The target is UPF0102 protein NCTC11468_03235 from Tatumella.

Target sequence: MESVFSGTDRSGTTDRTLIGKGYEWRARHFLQQAGLQWVASNVRYPYGEIDLIMRDICGWVFVEVRFRKNDRFGGALASITRDKKRRLLRAAAAWLAARQQSFATDCCRFDIIAVTGNDVQWIQNAFDTEM

Starting nanobody, numbered sequentially like the target: QVQLQESGGGLVQPGGSLRLSCIASGRISTILQMGWFRQVPGKERTFVSGIYLAIDKTYYVNSVKGRFTISRDRAKNTVYLQMNSLKPEDTAVYYCAALTNETPDLYWGQGTQVTVSS

Predicted starting complex, target first:
């Protein structure tokens, strides 16, 4: 069970954490309202992390949540760096392996939720499993 | 409990078209997504296409993009799969599936055979 956002933190570092948790909550709610089941949030490993894991009719959906206050570079927000992709893929592989699953044996995909101000953009199958 | 009933399968020549239908009944208000899978004998079922009912957003595997179209009739609780430009490799039993908010297990129809041969 991933930790749930709490509004009781008051530090400066906590302020950035609260802002990030707010966007992750918005992304989670957006996907739940669309009809996906929530599985886990903020799954962390030394070599990578996964913002959200959702259940879809086809299988597992690993979600990267991106956010920005405004859309100066809208296209860039909807994409992911090669390094961030690598870290996400490593984390997803580890998560599946703990369940005796793999990219080869189980249907899964990688989605991006891009939040710019009040707008939410959902990019399904944002990239494949090749590193 | 959700029941799914498919229809529309059959024999068709390469390049032809078929439209599959799937009618949902029972506790249909619990359904989050509906979609189509297909199965070739001796192999596992594979996903073909789906639709998120709340927002009418559609999703396809690459091998059918541009040839297949999933749609739905909200009033009839029916989902359709329009299959155009059919190829022999599309030959399979096609199953309707539903994901609900009450169980992680999918509900399945009985399947309908699609055969593409000259």

All structures and outcomes here are computed, not measured: effects on binding are predicted by scoring modelled interfaces.

## Step 1: L32→Q

Binder L32, in CDR1, rests against target G35. What happens when it turns polar? The variant scores level with the start, which remains the current lead. Glutamine still reaches target G35, so this contact apparently does not require leucine.

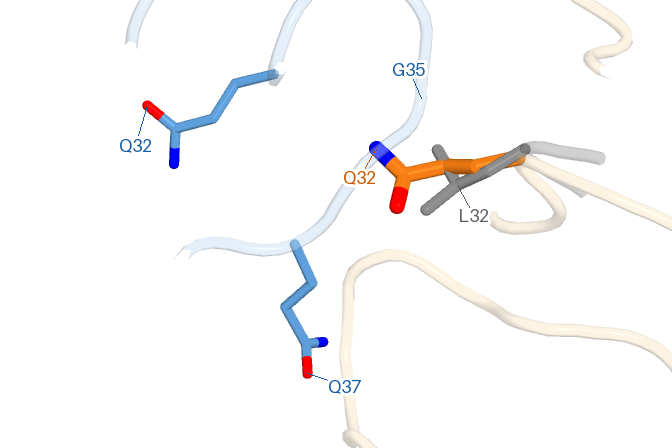
L32→Q near target Q32, G35 and Q37, with the old side chain gray, the new orange and the target blue. Throughout, dashed lines are the polar contacts of just the one model drawn; the description keeps to bonds found in a majority of the models.

## Step 2: G35→E

Binder G35, in CDR1, grazes target I57. How does glutamate fare there? It is predicted to impair binding severely, and no reliable pose emerges. A charged side chain probably fits poorly beside this hydrophobic residue.

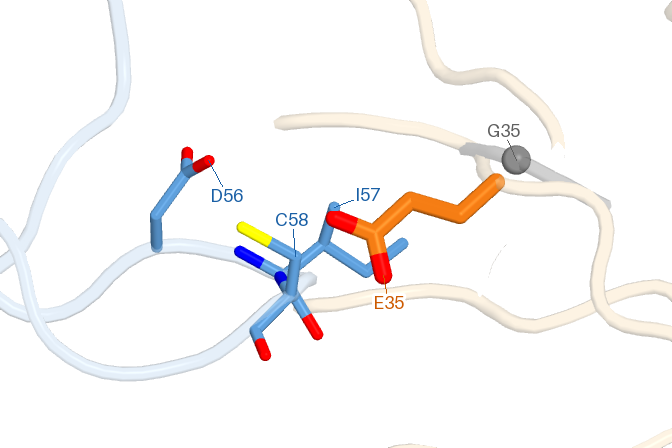
G35→E overlaid on the earlier pose, with target D56, I57 and C58.

## Step 3: A98→Y

Binder A98, in CDR3, also brushes target I57. Does a large ring change things? The score hardly moves, and the mutation is dropped. Tyrosine makes the same faint contact, suggesting that its bulk goes unused.

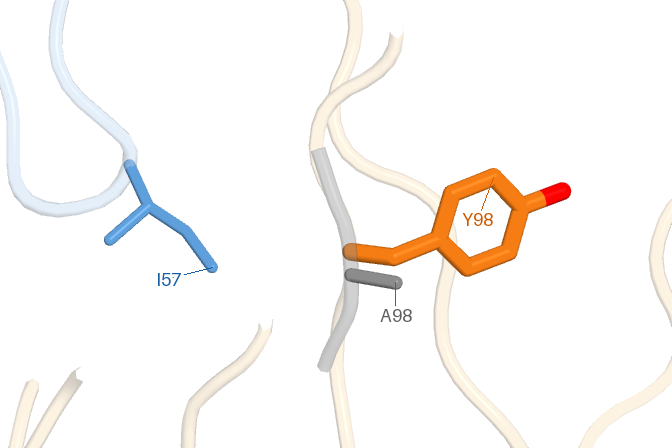
A98→Y beside target I57.

## Step 4: K57→Y

In CDR2, binder K57 lies against target W122 and Q124. How does tyrosine compare? Predicted binding is essentially unchanged, so lysine stays. The tyrosine hydrogen-bonds to target Q124, but binder Y52 loses its own bond there, perhaps an even trade.

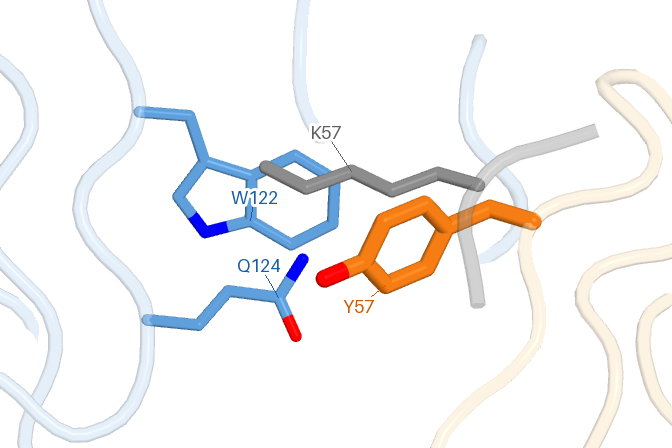
K57→Y with target W122 and Q124.

## Step 5: Y52→F + L99→V

Binder Y52, in CDR2, contacts target L36, D56 and W122 and hydrogen-bonds to D56, R109 and Q124. Binder L99, in CDR3, leans on target D56 and I57. What comes of trimming both? The result is a far poorer predicted binder, with no dependable placement. The missing hydroxyl, the shorter reach of valine, or both could be responsible.

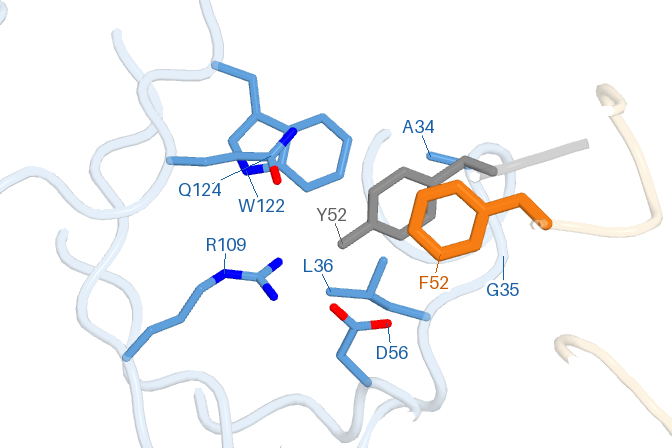
Y52→F among target L36, D56, R109, W122 and Q124.

## Step 6: Y52→D

What if only binder Y52 changes, putting an acid where it bonds to target D56, R109 and Q124? The variant scores below the current lead. Aspartate merely skims target G35, and a new salt bridge from binder D105 to target R99 does not compensate. This side chain is probably too short, and its charge ill suited to target D56.

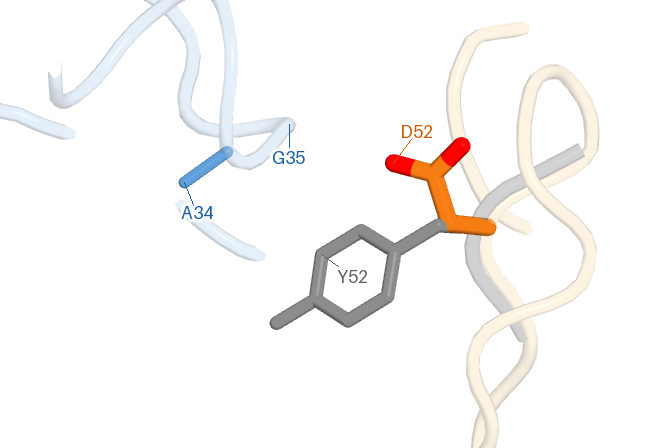
Y52→D near target A34 and G35, with the old binder overlaid on the new pose.

## Step 7: Y59→L + N101→D

Binder Y59, in CDR2, touches and hydrogen-bonds to target N125, while binder N101, in CDR3, has no consistent partner. What does replacing both do? It gives a better predicted binder, which becomes the current lead.

The new residues make only faint contacts, L59 with target D56 and Q124, and D101 with target Q37. Elsewhere, binder L32 gains target Q37, binder Q33 settles against target D56, and binder K57 bonds to target Q124. The benefit may be indirect and cannot be assigned to either mutation.

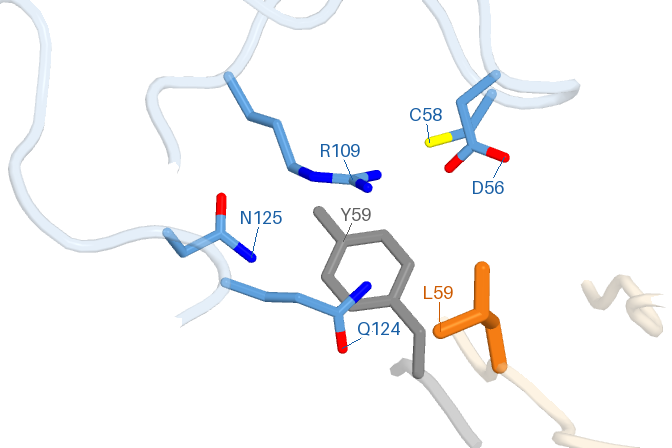
Y59→L with target D56, R109, Q124 and N125.

## Step 8: G35→P + Y52→I

Binder G35 sits at the edge of target I57, and binder Y52 bonds to target D56, R109 and Q124. How do two nonpolar replacements fare? They score far below the current lead, and the model finds no convincing pose. Proline may distort the backbone, and isoleucine cannot make tyrosine's hydrogen bonds; either could explain it.

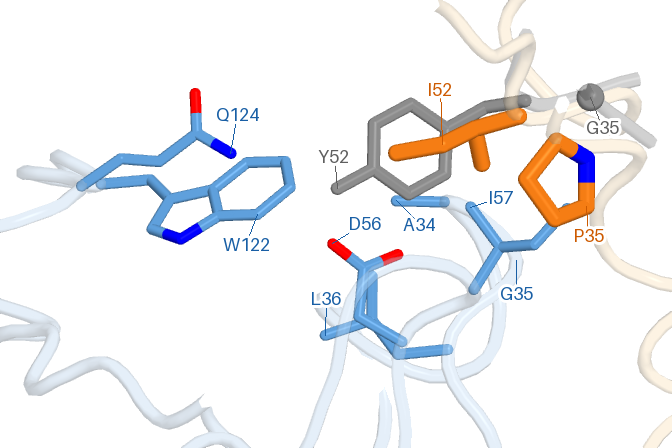
G35→P + Y52→I overlaid on the earlier pose, with target G35, L36, D56, I57 and W122.

## Step 9: L32→F + A97→V

Binder L32 now touches target G35 and Q37, and binder A97, in CDR3, just reaches target I57. What does enlarging both do? The pair is markedly inferior by the score. Valine presses on target I57 and phenylalanine keeps only target Q37, while binder Y52 loses target L36 and R109. The combined bulk may nudge the binder out of position.

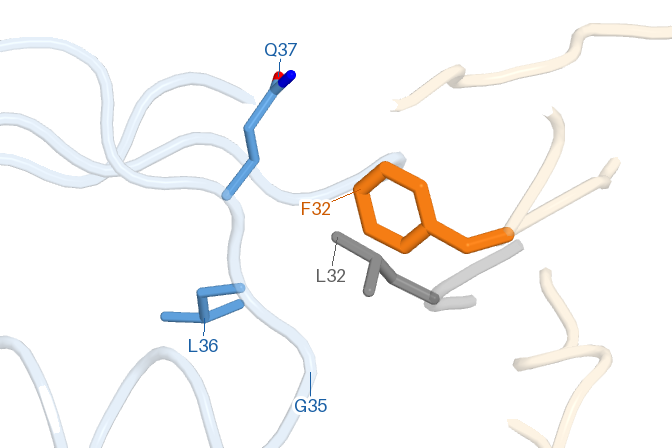
L32→F beside target G35, L36 and Q37.

## Step 10: E102→S

Binder E102, in CDR3, has a glancing contact with target Q37. Does its charge matter? Serine scores about the same and is not kept. It touches that glutamine just as lightly, so the position appears peripheral.

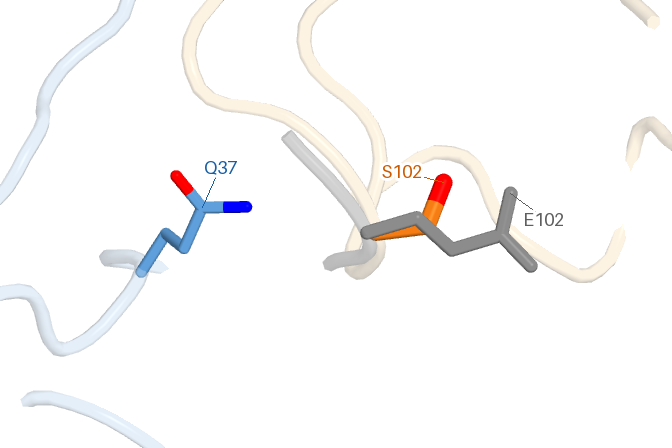
E102→S near target Q37.

## Step 11: D101→Y

Neighbouring binder D101 also skims target Q37. What does tyrosine do here? It is predicted to impair binding. The ring adds no firm contact, and hydrogen bonds disappear from binder Q33 to target D56 and from binder Y52 and K57 to target Q124. The cost seems to be paid at a distance.

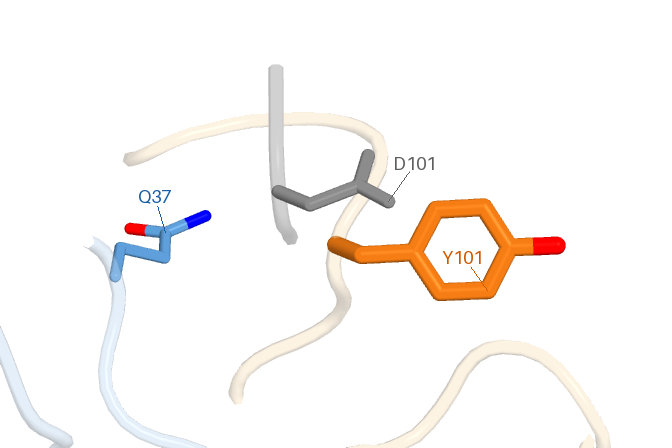
D101→Y near target Q37.

## Step 12: L32→Q + P104→W

Binder L32 contacts target G35 and Q37. Binder P104, in CDR3, lies on target R55 and W60, its backbone bonded to R55. How do glutamine and tryptophan fare together? They make a poorer predicted binder.

Tryptophan keeps proline's contacts and adds target Q37 and V39. However, binder position 32 loses target Q37, and binder Q33 and K57 lose their bonds to target D56 and Q124, respectively. Those losses may outweigh the added surface, though neither mutation can be blamed alone.

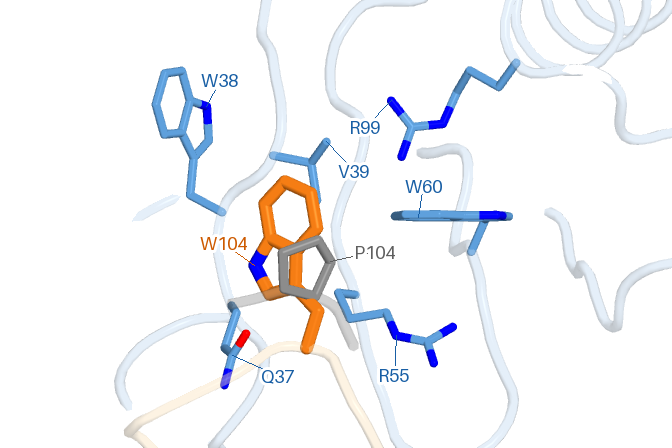
P104→W with target Q37, V39, R55 and W60.

## Step 13: Q33→F

Binder Q33, in CDR1, lies against target D56 and I57, hydrogen-bonding to D56 and to the backbone of target G35 and I57. What follows if it becomes aromatic? Predicted binding is greatly impaired, and no trustworthy pose remains. Phenylalanine's side chain can neither donate nor accept such bonds, so it likely removes a central anchor.

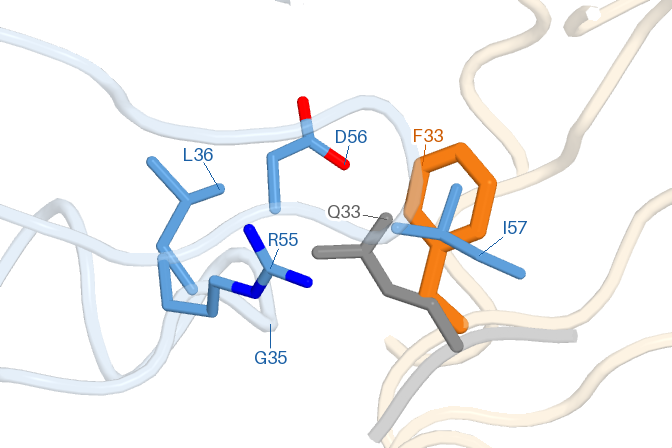
Q33→F with target G35, D56 and I57.

## Step 14: L32→I + L106→A

Binder L32 meets target G35 and Q37, and binder L106, in CDR3, covers target I57. What is the effect of reshaping one and shortening the other? The design is inferior by the score. Isoleucine retains only target G35, alanine scarcely reaches target I57, and several hydrogen bonds elsewhere vanish. Looser packing at either position could contribute.

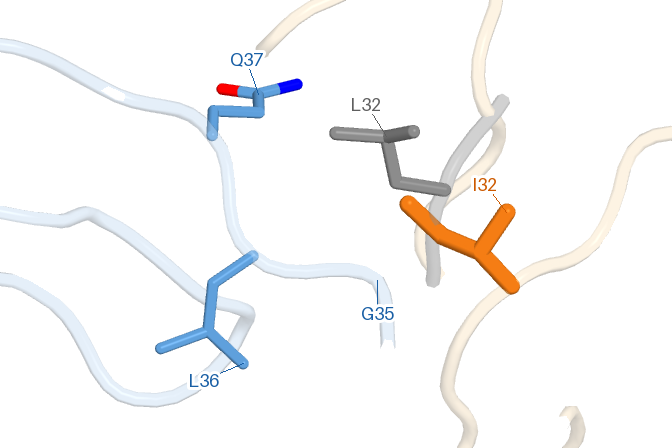
L32→I beside target G35, L36 and Q37.

## Step 15: Y52→K + L99→E

Binder Y52 bonds to target D56, R109 and Q124, and binder L99 lies across target R55, D56 and I57. What happens when both take a charge? The variant falls far below the current lead in score and cannot be placed with confidence. Glutamate might clash with the acidic target D56, but lysine's share of the loss is unknown.

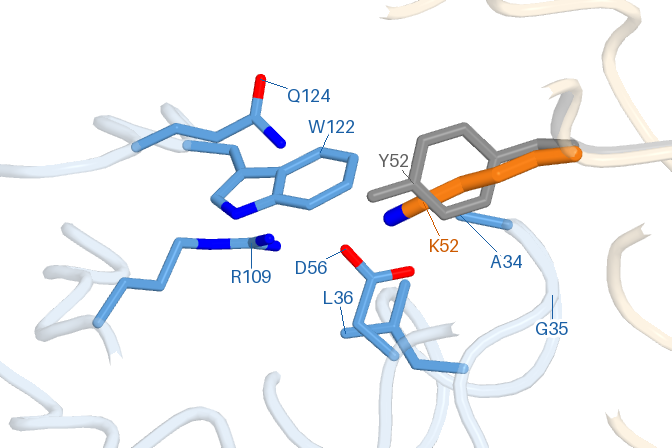
Y52→K overlaid on the earlier pose, with target L36, D56, R109, W122 and Q124.

## Step 16: Y52→R

What about arginine alone at binder Y52, the residue that contacts target L36 and W122 and bonds to D56, R109 and Q124? It is predicted to improve binding and becomes the current lead.

Arginine keeps target L36 and forms a salt bridge with target D56, although it gives up W122 and Q124 and sits near the like charge of target R109. Its long reach and positive tip probably outweigh those costs. That would fit the decline with aspartate, while lysine was never tried alone.

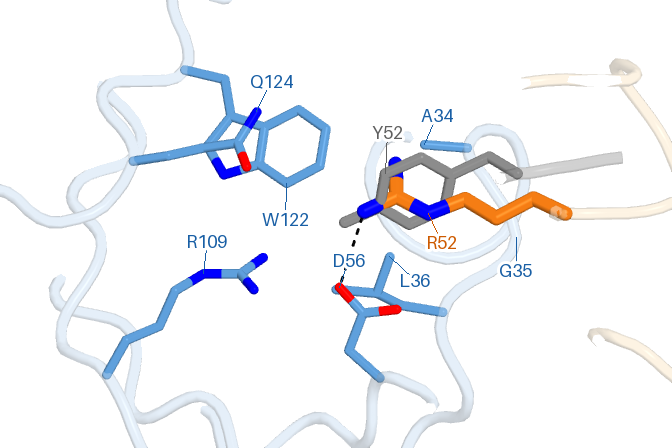
Y52→R among target L36, D56, R109, W122 and Q124.

## Step 17: I55→L

Binder I55, in CDR2, rests on target A34. Does moving a methyl branch matter? Leucine scores above the current lead and is carried forward. It only brushes target Q33 and A34, so the contacts do not explain the gain.

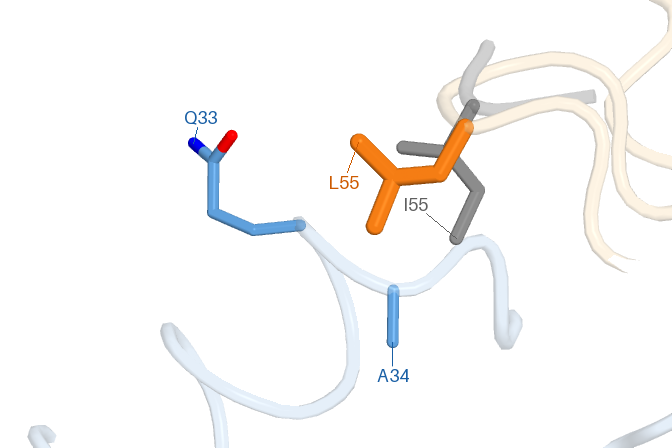
I55→L beside target Q33 and A34.

## Step 18: L32→Q

Binder L32 now leans only on target Q37. How does the first step's mutation fare in this setting? It gives a poorer predicted binder, and leucine stays. Glutamine finds no steady partner, and binder T103 loses a backbone bond to target Q37. Leucine seems to matter more now that it meets Q37, a reminder that a mutation's effect depends on its surroundings.

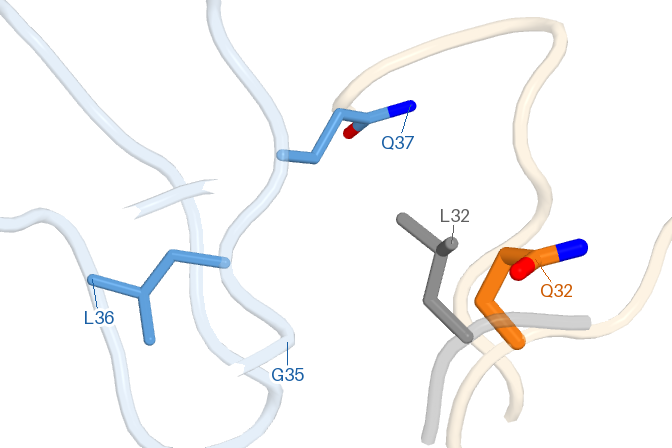
L32→Q beside target G35, L36 and Q37.

## What this target wants

The best design carries Y52→R + I55→L + Y59→L + N101→D. It scores far above the start, and its interface is modelled with confidence.

Final sequence: QVQLQESGGGLVQPGGSLRLSCIASGRISTILQMGWFRQVPGKERTFVSGIRLALDKTLYVNSVKGRFTISRDRAKNTVYLQMNSLKPEDTAVYYCAALTDETPDLYWGQGTQVTVSS

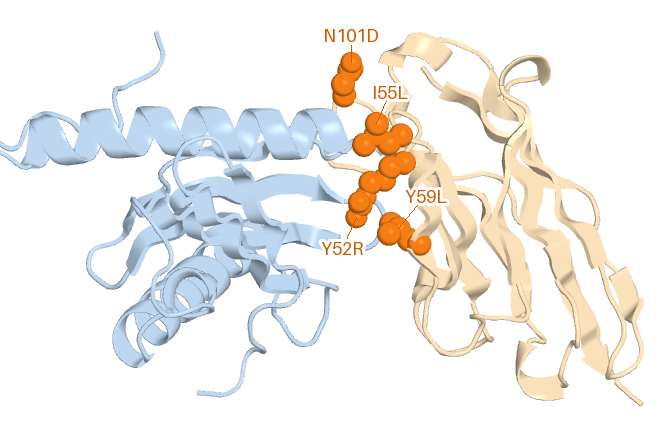
The final complex, with the target pale blue, the binder pale orange and the changed side chains as orange spheres.

The predictions favor a binder centred on target D56 and I57. Target D56 is best met by glutamine at binder position 33, which also bonds to the target's backbone, and by arginine at binder position 52. Target I57 suits hydrophobic partners, here binder L106 and the framework residues F37 and F47, although the framework pair was never varied.

Alongside, binder L32 and L99 lie against target Q37, and the backbone of binder T100 and T103 hydrogen-bonds to it. Binder L99, P104 and L106 cover target R55, with P104 also reaching target W60. The scores also favor binder L55 and the pairing of L59 with D101, despite their light contacts.

The predictions argue against glutamate at binder position 35, phenylalanine at 33, aspartate at 52, tyrosine at 101 and, in the final setting, glutamine at 32. Substitutions at binder positions 97, 99, 104 and 106 lost ground only in pairs, so they call for caution rather than exclusion. Added bulk brought no predicted gain here, and preserving the polar contacts to target D56 appears to matter more.